# A minibinder against a strand of an Enterobacterales serine hydrolase

An alanine, its backbone paired with a strand of the binder, sat at the centre of the site on the target, a serine hydrolase family protein from Enterobacterales. The binder was an 87-residue miniprotein. All structures and binding effects described here were computed, and none was measured.

Target sequence: MAAKRLVIVHGFMAAPEHHWFPWLQQQAEQSGLNVTVPKLPDSQAPQPEAWLDALTESIGEPDENCWLVGHSLGCITLLNYLTQRFPEAVAGGLLLVSGFSEPIPGLEMLDSFTREPVNAGSVIARISQRVVIGSLNDEIVPPEYSLRLSQQLSAPFYALPDQGHFLARDGVTELPLITSLFSPFWQK

Starting binder: PTEEEVLKNLSDFEELAKTIGVSQETKVKDGIINAFITIPKDVEVEVEDDKLVFKGEGGEKVYLKVLANIKIKINGDKTVDVTTDLN

Modelled complex:
Amino acid sequence: MAAKRLVIVHGFMAAPEHHWFPWLQQQAEQSGLNVTVPKLPDSQAPQPEAWLDALTESIGEPDENCWLVGHSLGCITLLNYLTQRFPEAVAGGLLLVSGFSEPIPGLEMLDSFTREPVNAGSVIARISQRVVIGSLNDEIVPPEYSLRLSQQLSAPFYALPDQGHFLARDGVTELPLITSLFSPFWQK
Amino acid sequence: PTEEEVLKNLSDFEELAKTIGVSQETKVKDGIINAFITIPKDVEVEVEDDKLVFKGEGGEKVYLKVLANIKIKINGDKTVDVTTDLN
Repeated sequence: MAAKRLVIVHGFMAAPEHHWFPWLQQQAEQSGLNVTVPKLPDSQAPQPEAWLDALTESIGEPDENCWLVGHSLGCITLLNYLTQRFPEAVAGGLLLVSGFSEPIPGLEMLDSFTREPVNAGSVIARISQRVVIGSLNDEIVPPEYSLRLSQQLSAPFYALPDQGHFLARDGVTELPLITSLFSPFWQK
Repeated sequence: PTEEEVLKNLSDFEELAKTIGVSQETKVKDGIINAFITIPKDVEVEVEDDKLVFKGEGGEKVYLKVLANIKIKINGDKTVDVTTDLN
């Protein structure tokens, strides 16, 4: 049986060692997964092509053993990776924390990541386990943006109270909902 | 929140929600309260501030207040699952 792997894609101004990413990596490794947390270039001044290239080089083409988790800007980067670089590939699962696929007022420096509409039908057809998670008090990515993304992807939306933007400074250094949703598939 | 507070919140919501065709079934077991909400096709679910909003076709708004220790799952099949684990 081919080894399963987890990919964790950080967002704007972040790095692989931030927030809940190390905790999730540890949980997945304890379940026997290989884990990659790509360090995306210039996260304080991100460029969509550079992020897409770095992600593609780091993790290659996905398959049914590849589990994908994004945070914030990392979510649209994963969607663009799936739809623009590997439009025919499948993946085991896709979980998007505080994701968005449209411009957010106040974050105009990131508008280039959402310039192209996401081909949601392509994602839906190729990835059966799709989940969006949002925080009801997220002031950076208001939760209605993540709800709309979940509707676009025909994915359940999990709304949690009081998680802020899922940052360490919001007190979020673990996110057990992810493992409760994904770990049953890791046992197979 | 206490079990009484959670059940009151769900009961208050249910009373108003049925005016726009939204139904709810609540089950309590072992400190876990599950509300299974079914939404007619002409009702939309949105998030406003710290609340879940059910919008009727005529512009009616019915709010479900989000309490601590709650998990809300909005499904694509016009159902919403609200789980509160008090343990």

That alanine, target A159, formed a backbone hydrogen bond with I72 in the binder's sixth strand, as target F157 did with binder I74. Binder V47 and V66 both rested against target loop residue L136. Throughout, residues numbered above 100 are the target's and the rest are the binder's. Each step began from the parent, the best design up to that point.

## The pairing strand and positions outside the interface

In step 1, I70T strengthened predicted binding. In the sixth strand, I70 had rested on target P161, whereas threonine only grazed A159, L160 and P161. A smaller, more polar residue may have suited this spot, though the contacts alone did not explain the gain. T70 was carried forward.

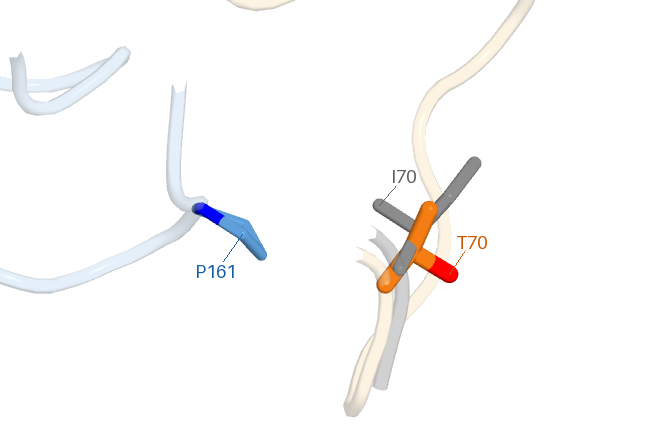
I70T beside target P161, with the old side chain in gray, the new one in orange and target residues in blue. These views use one predicted model apiece and draw its polar contacts as dashes; the text follows the consensus of the predictions, so the two can differ.

In the E3L and T84N variant of step 2, modelled recognition of the target was poorer than in the parent. Neither position, in the first helix and seventh strand respectively, made lasting contact with the target before or after. Binder K71 lost its contact with L160, but the cause of the decline remained unclear, and both substitutions were dropped.

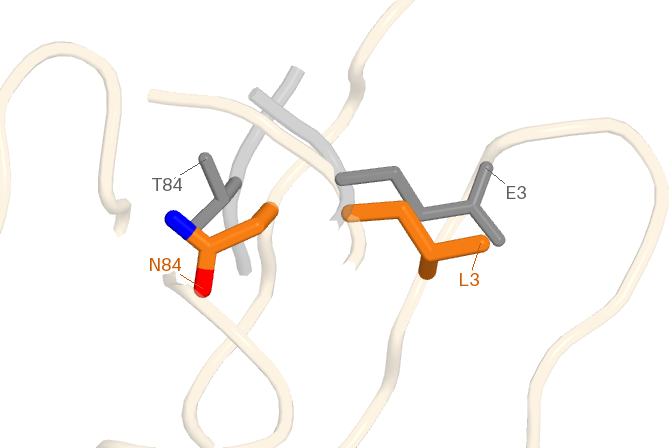
E3L and T84N, with no target residue near enough to draw.

## Around target L136 and A159

Step 3 combined V47E and I72V, and was predicted to underperform the parent by a wide margin. V47, in the third strand, had lain against target L136 and P143, and I72 against A159. The variant could not be placed reliably, so its contacts were unknown. A charge on that nonpolar patch was a plausible cost, but the two substitutions were not separated. Neither was kept.

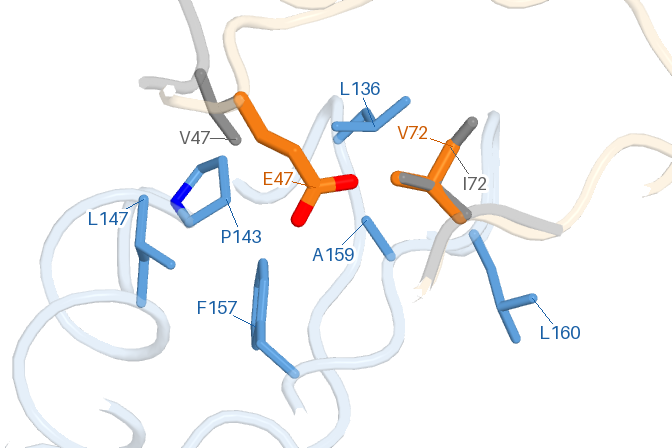
V47E and I72V laid onto the parent's pose, with target L136, P143, L147, F157, A159 and L160.

When V66I was applied in step 4, computed binding weakened sharply. The valine in this binder loop had bridged target L136 and P161, while isoleucine held only L136. The space apparently had little tolerance for an extra carbon, and valine stayed.

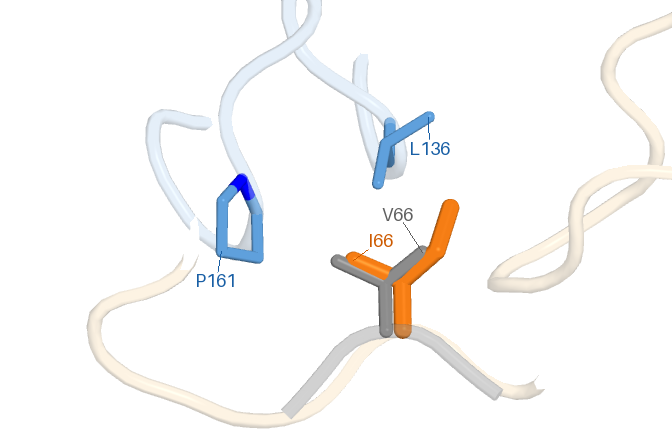
V66I with target L136 and P161.

## The binder's first strand

With S23F applied in step 5, predicted binding was reduced. Neither serine nor phenylalanine engaged the target consistently, so the contacts offered no explanation. The parent stood.

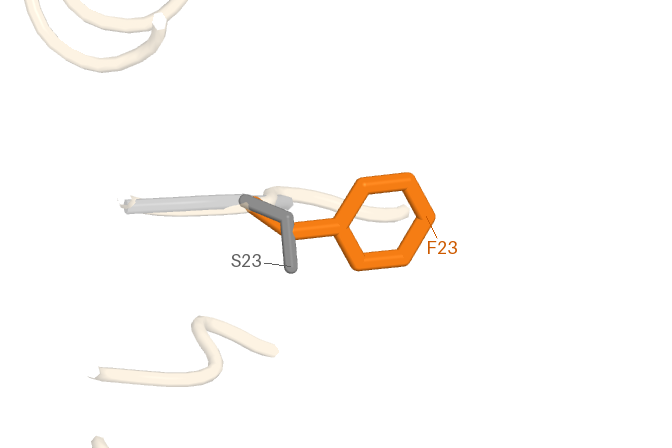
S23F, with no target residue close enough to appear.

## The middle of the pairing strand and its neighbours

In step 6, the computed consequence of I72L for complex formation was a loss. Leucine preserved both the backbone hydrogen bond and the packing with target A159, leaving no change in contacts to account for the result. It was set aside.

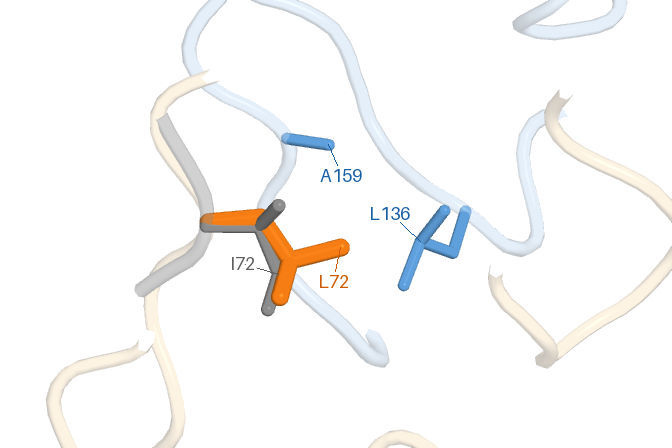
I72L with target L136 and A159.

In step 7, V45A with I72F greatly weakened predicted binding. Position 45, in the third strand, only brushed target L147 with either residue. F72 kept the contacts with A159 and reached L136, but neighbouring K71 came away from Y158. The ring may have crowded the paired strands, although V45A could also have contributed. Both were discarded.

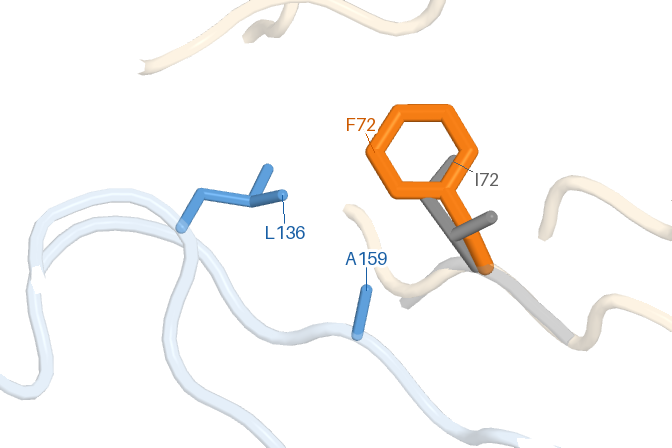
I72F with target L136 and A159.

In the V66L and K71W variant of step 8, modelled recognition was far poorer than in the parent. Like isoleucine before it, L66 held target L136 and lost P161. K71 had lain across Y158 and L160, whereas tryptophan retained only L160. Either loss could have mattered, and the parent was unchanged.

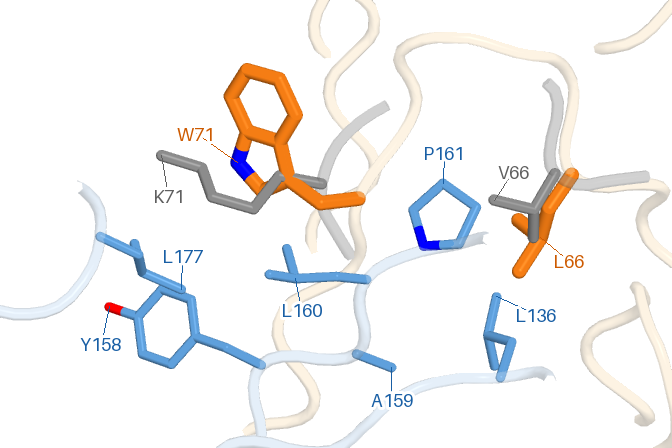
V66L and K71W with target L136, Y158, A159, L160, P161 and L177.

Step 9 introduced I72A, which was predicted to outperform the parent by a wide margin. Alanine kept the backbone hydrogen bond to target A159 while giving up the packing there, and K71 lost contact with L160. Together with the leucine and phenylalanine variants, this suggested that a small side chain let the two strands pair with less strain. A72 joined T70 in the parent.

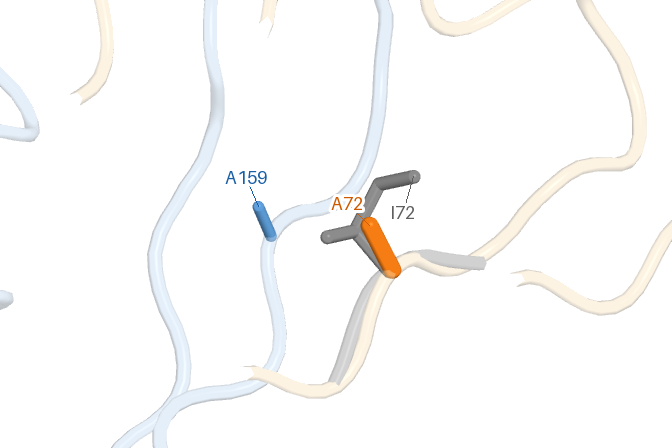
I72A with target A159.

## Along the target strand from F157 to P161

When K71G was applied in step 10, computed binding weakened. Lysine had rested on target Y158, while glycine merely skimmed A159 and L160. The long hydrocarbon stem of lysine can cover an aromatic ring, and glycine also tends to loosen strands, so either effect was plausible. K71 was retained.

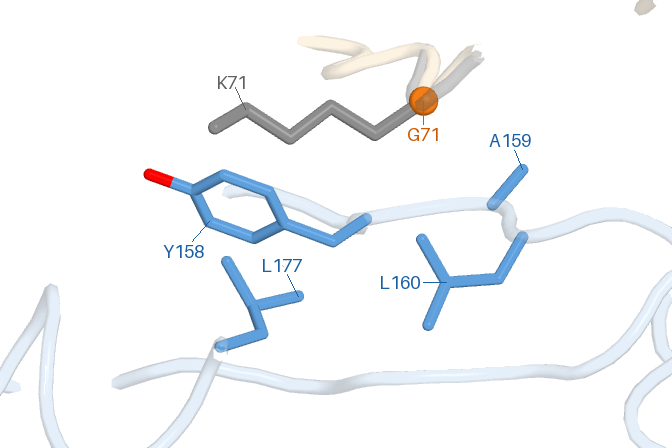
K71G with target Y158, A159, L160 and L177.

With E46V and I74W applied in step 11, predicted binding was much reduced. Position 46, in the third strand, stayed at the fringe of target L147. W74 kept isoleucine's contacts with L147 and F157, including the backbone bond, and added A159. Elsewhere, binder D50 met N137 and V47 left E144. The bulky indole may have shifted the binder, but its effect was not isolated. Neither substitution was kept.

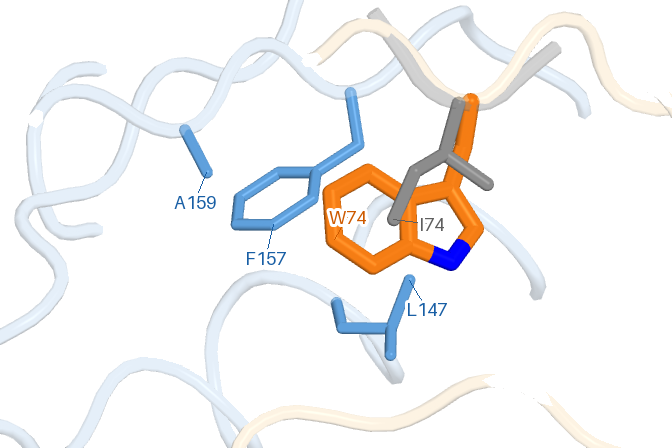
I74W with target L147, F157 and A159.

In step 12, the reversion T70I brought a large loss in modelled complex formation. Threonine's light contact with target A159, L160 and P161 shrank to a graze of P161, and K71 slipped off Y158. The preference for threonine over isoleucine therefore held with A72 in place, perhaps because threonine helped seat the adjacent lysine. T70 stayed.

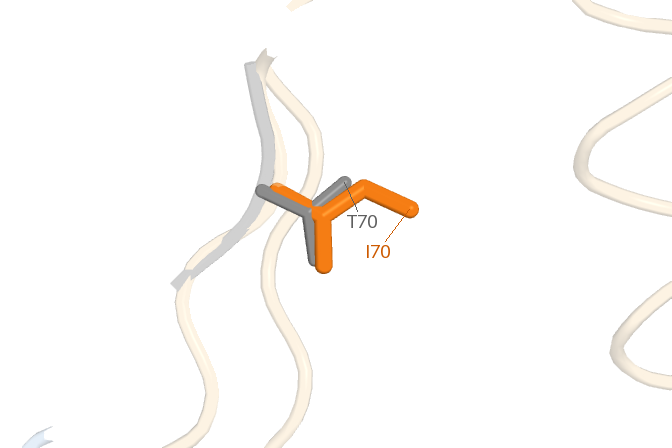
T70I, with no target residue within drawing distance.

In step 13, E46I with T70F severely weakened predicted binding. I46 scarcely reached target L147, like the glutamate before it, and F70 settled on P161. Binder D50 gained L136 and N137, while V47 again lost E144. The result fitted a preference against large nonpolar residues at 70, though removing E46 could also have been costly. The pair was dropped.

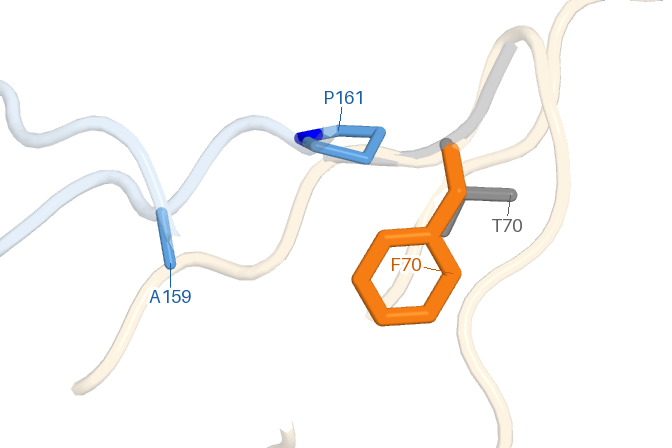
T70F with target A159 and P161.

## The flanking loops and the target helix

In the V66A variant of step 14, computed recognition was poorer than in the parent. Alanine held target P161 but lost L136, the reverse of isoleucine and leucine, and new contacts from binder D50 to L136 and N137 did not compensate. Of the residues tried, only valine spanned both partners, which probably explained its advantage. It remained.

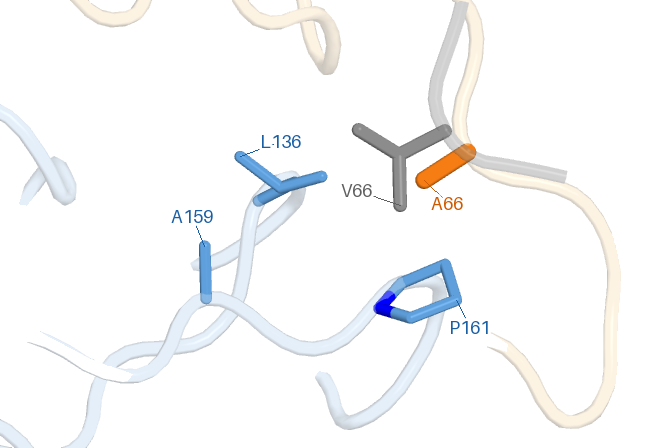
V66A with target L136, A159 and P161.

Step 15 tested I74Y, which was predicted to underperform the parent. Tyrosine kept the backbone bond to F157 and the contact with L147 on the target helix, but no longer packed against F157. Binder D50 again picked up L136 and N137. As with tryptophan, an aromatic ring seemed a poorer fit than compact isoleucine, which was retained.

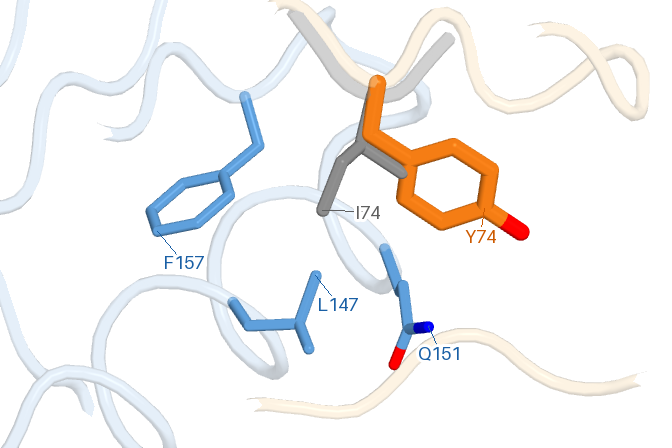
I74Y with target L147, Q151 and F157.

When D49W and D50H were applied in step 16, modelled binding strengthened. Both aspartates in this binder loop had only grazed target L136. W49 lay against N137 and E139, while H50 formed a backbone-to-backbone hydrogen bond with L136, rested on N137 and hydrogen-bonded to the backbone of P161. Removing negative charge near E139 and D162 may also have helped. Both were carried forward, and the credit could not be divided.

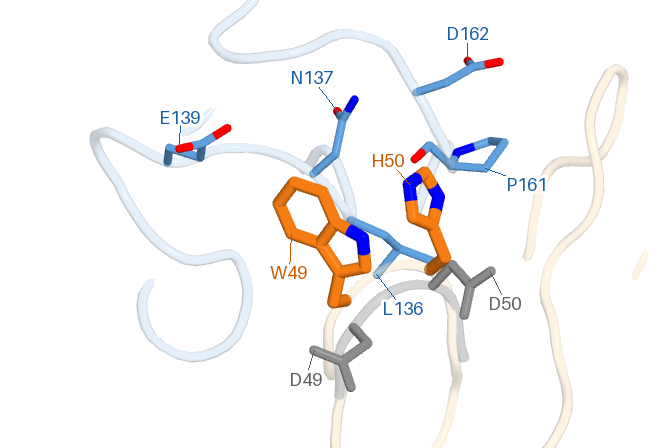
D49W and D50H with target L136, N137, E139, P161 and D162.

## The whole interface

The best design carried D49W, D50H, I70T and I72A. Its predicted binding was far better than that of the start, and its interface was modelled with confidence.

Final binder: PTEEEVLKNLSDFEELAKTIGVSQETKVKDGIINAFITIPKDVEVEVEWHKLVFKGEGGEKVYLKVLANTKAKINGDKTVDVTTDLN

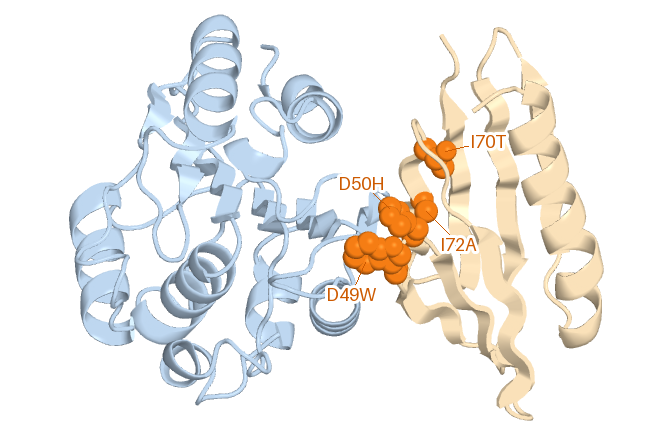
The final complex, with the target in pale blue, the binder in pale orange and side chains that differ from the start as orange spheres.

The predictions favored a binder strand paired with the backbone of target F157 and A159. Along it, they preferred threonine at 70, a small alanine at 72 and a compact isoleucine at 74 against L147 and F157. Lysines at 71 and 73 covered Y158, although 73 was never varied. Beside the strand, the favored design had valine at 66 bridging L136 and P161, valine at 47 between L136 and the target helix, and tryptophan and histidine together at 49 and 50 against the target loops.

The predictions disfavored bulky residues at 70 and 72, aromatic rings at 74, glycine at 71, and larger or smaller side chains at 66. A charge at 47 and tryptophan at 71 were also suspect, though tested only in combination. Extra packing alone was a poor guide, and the predictions appeared to favor side chains that left room for the strands to pair.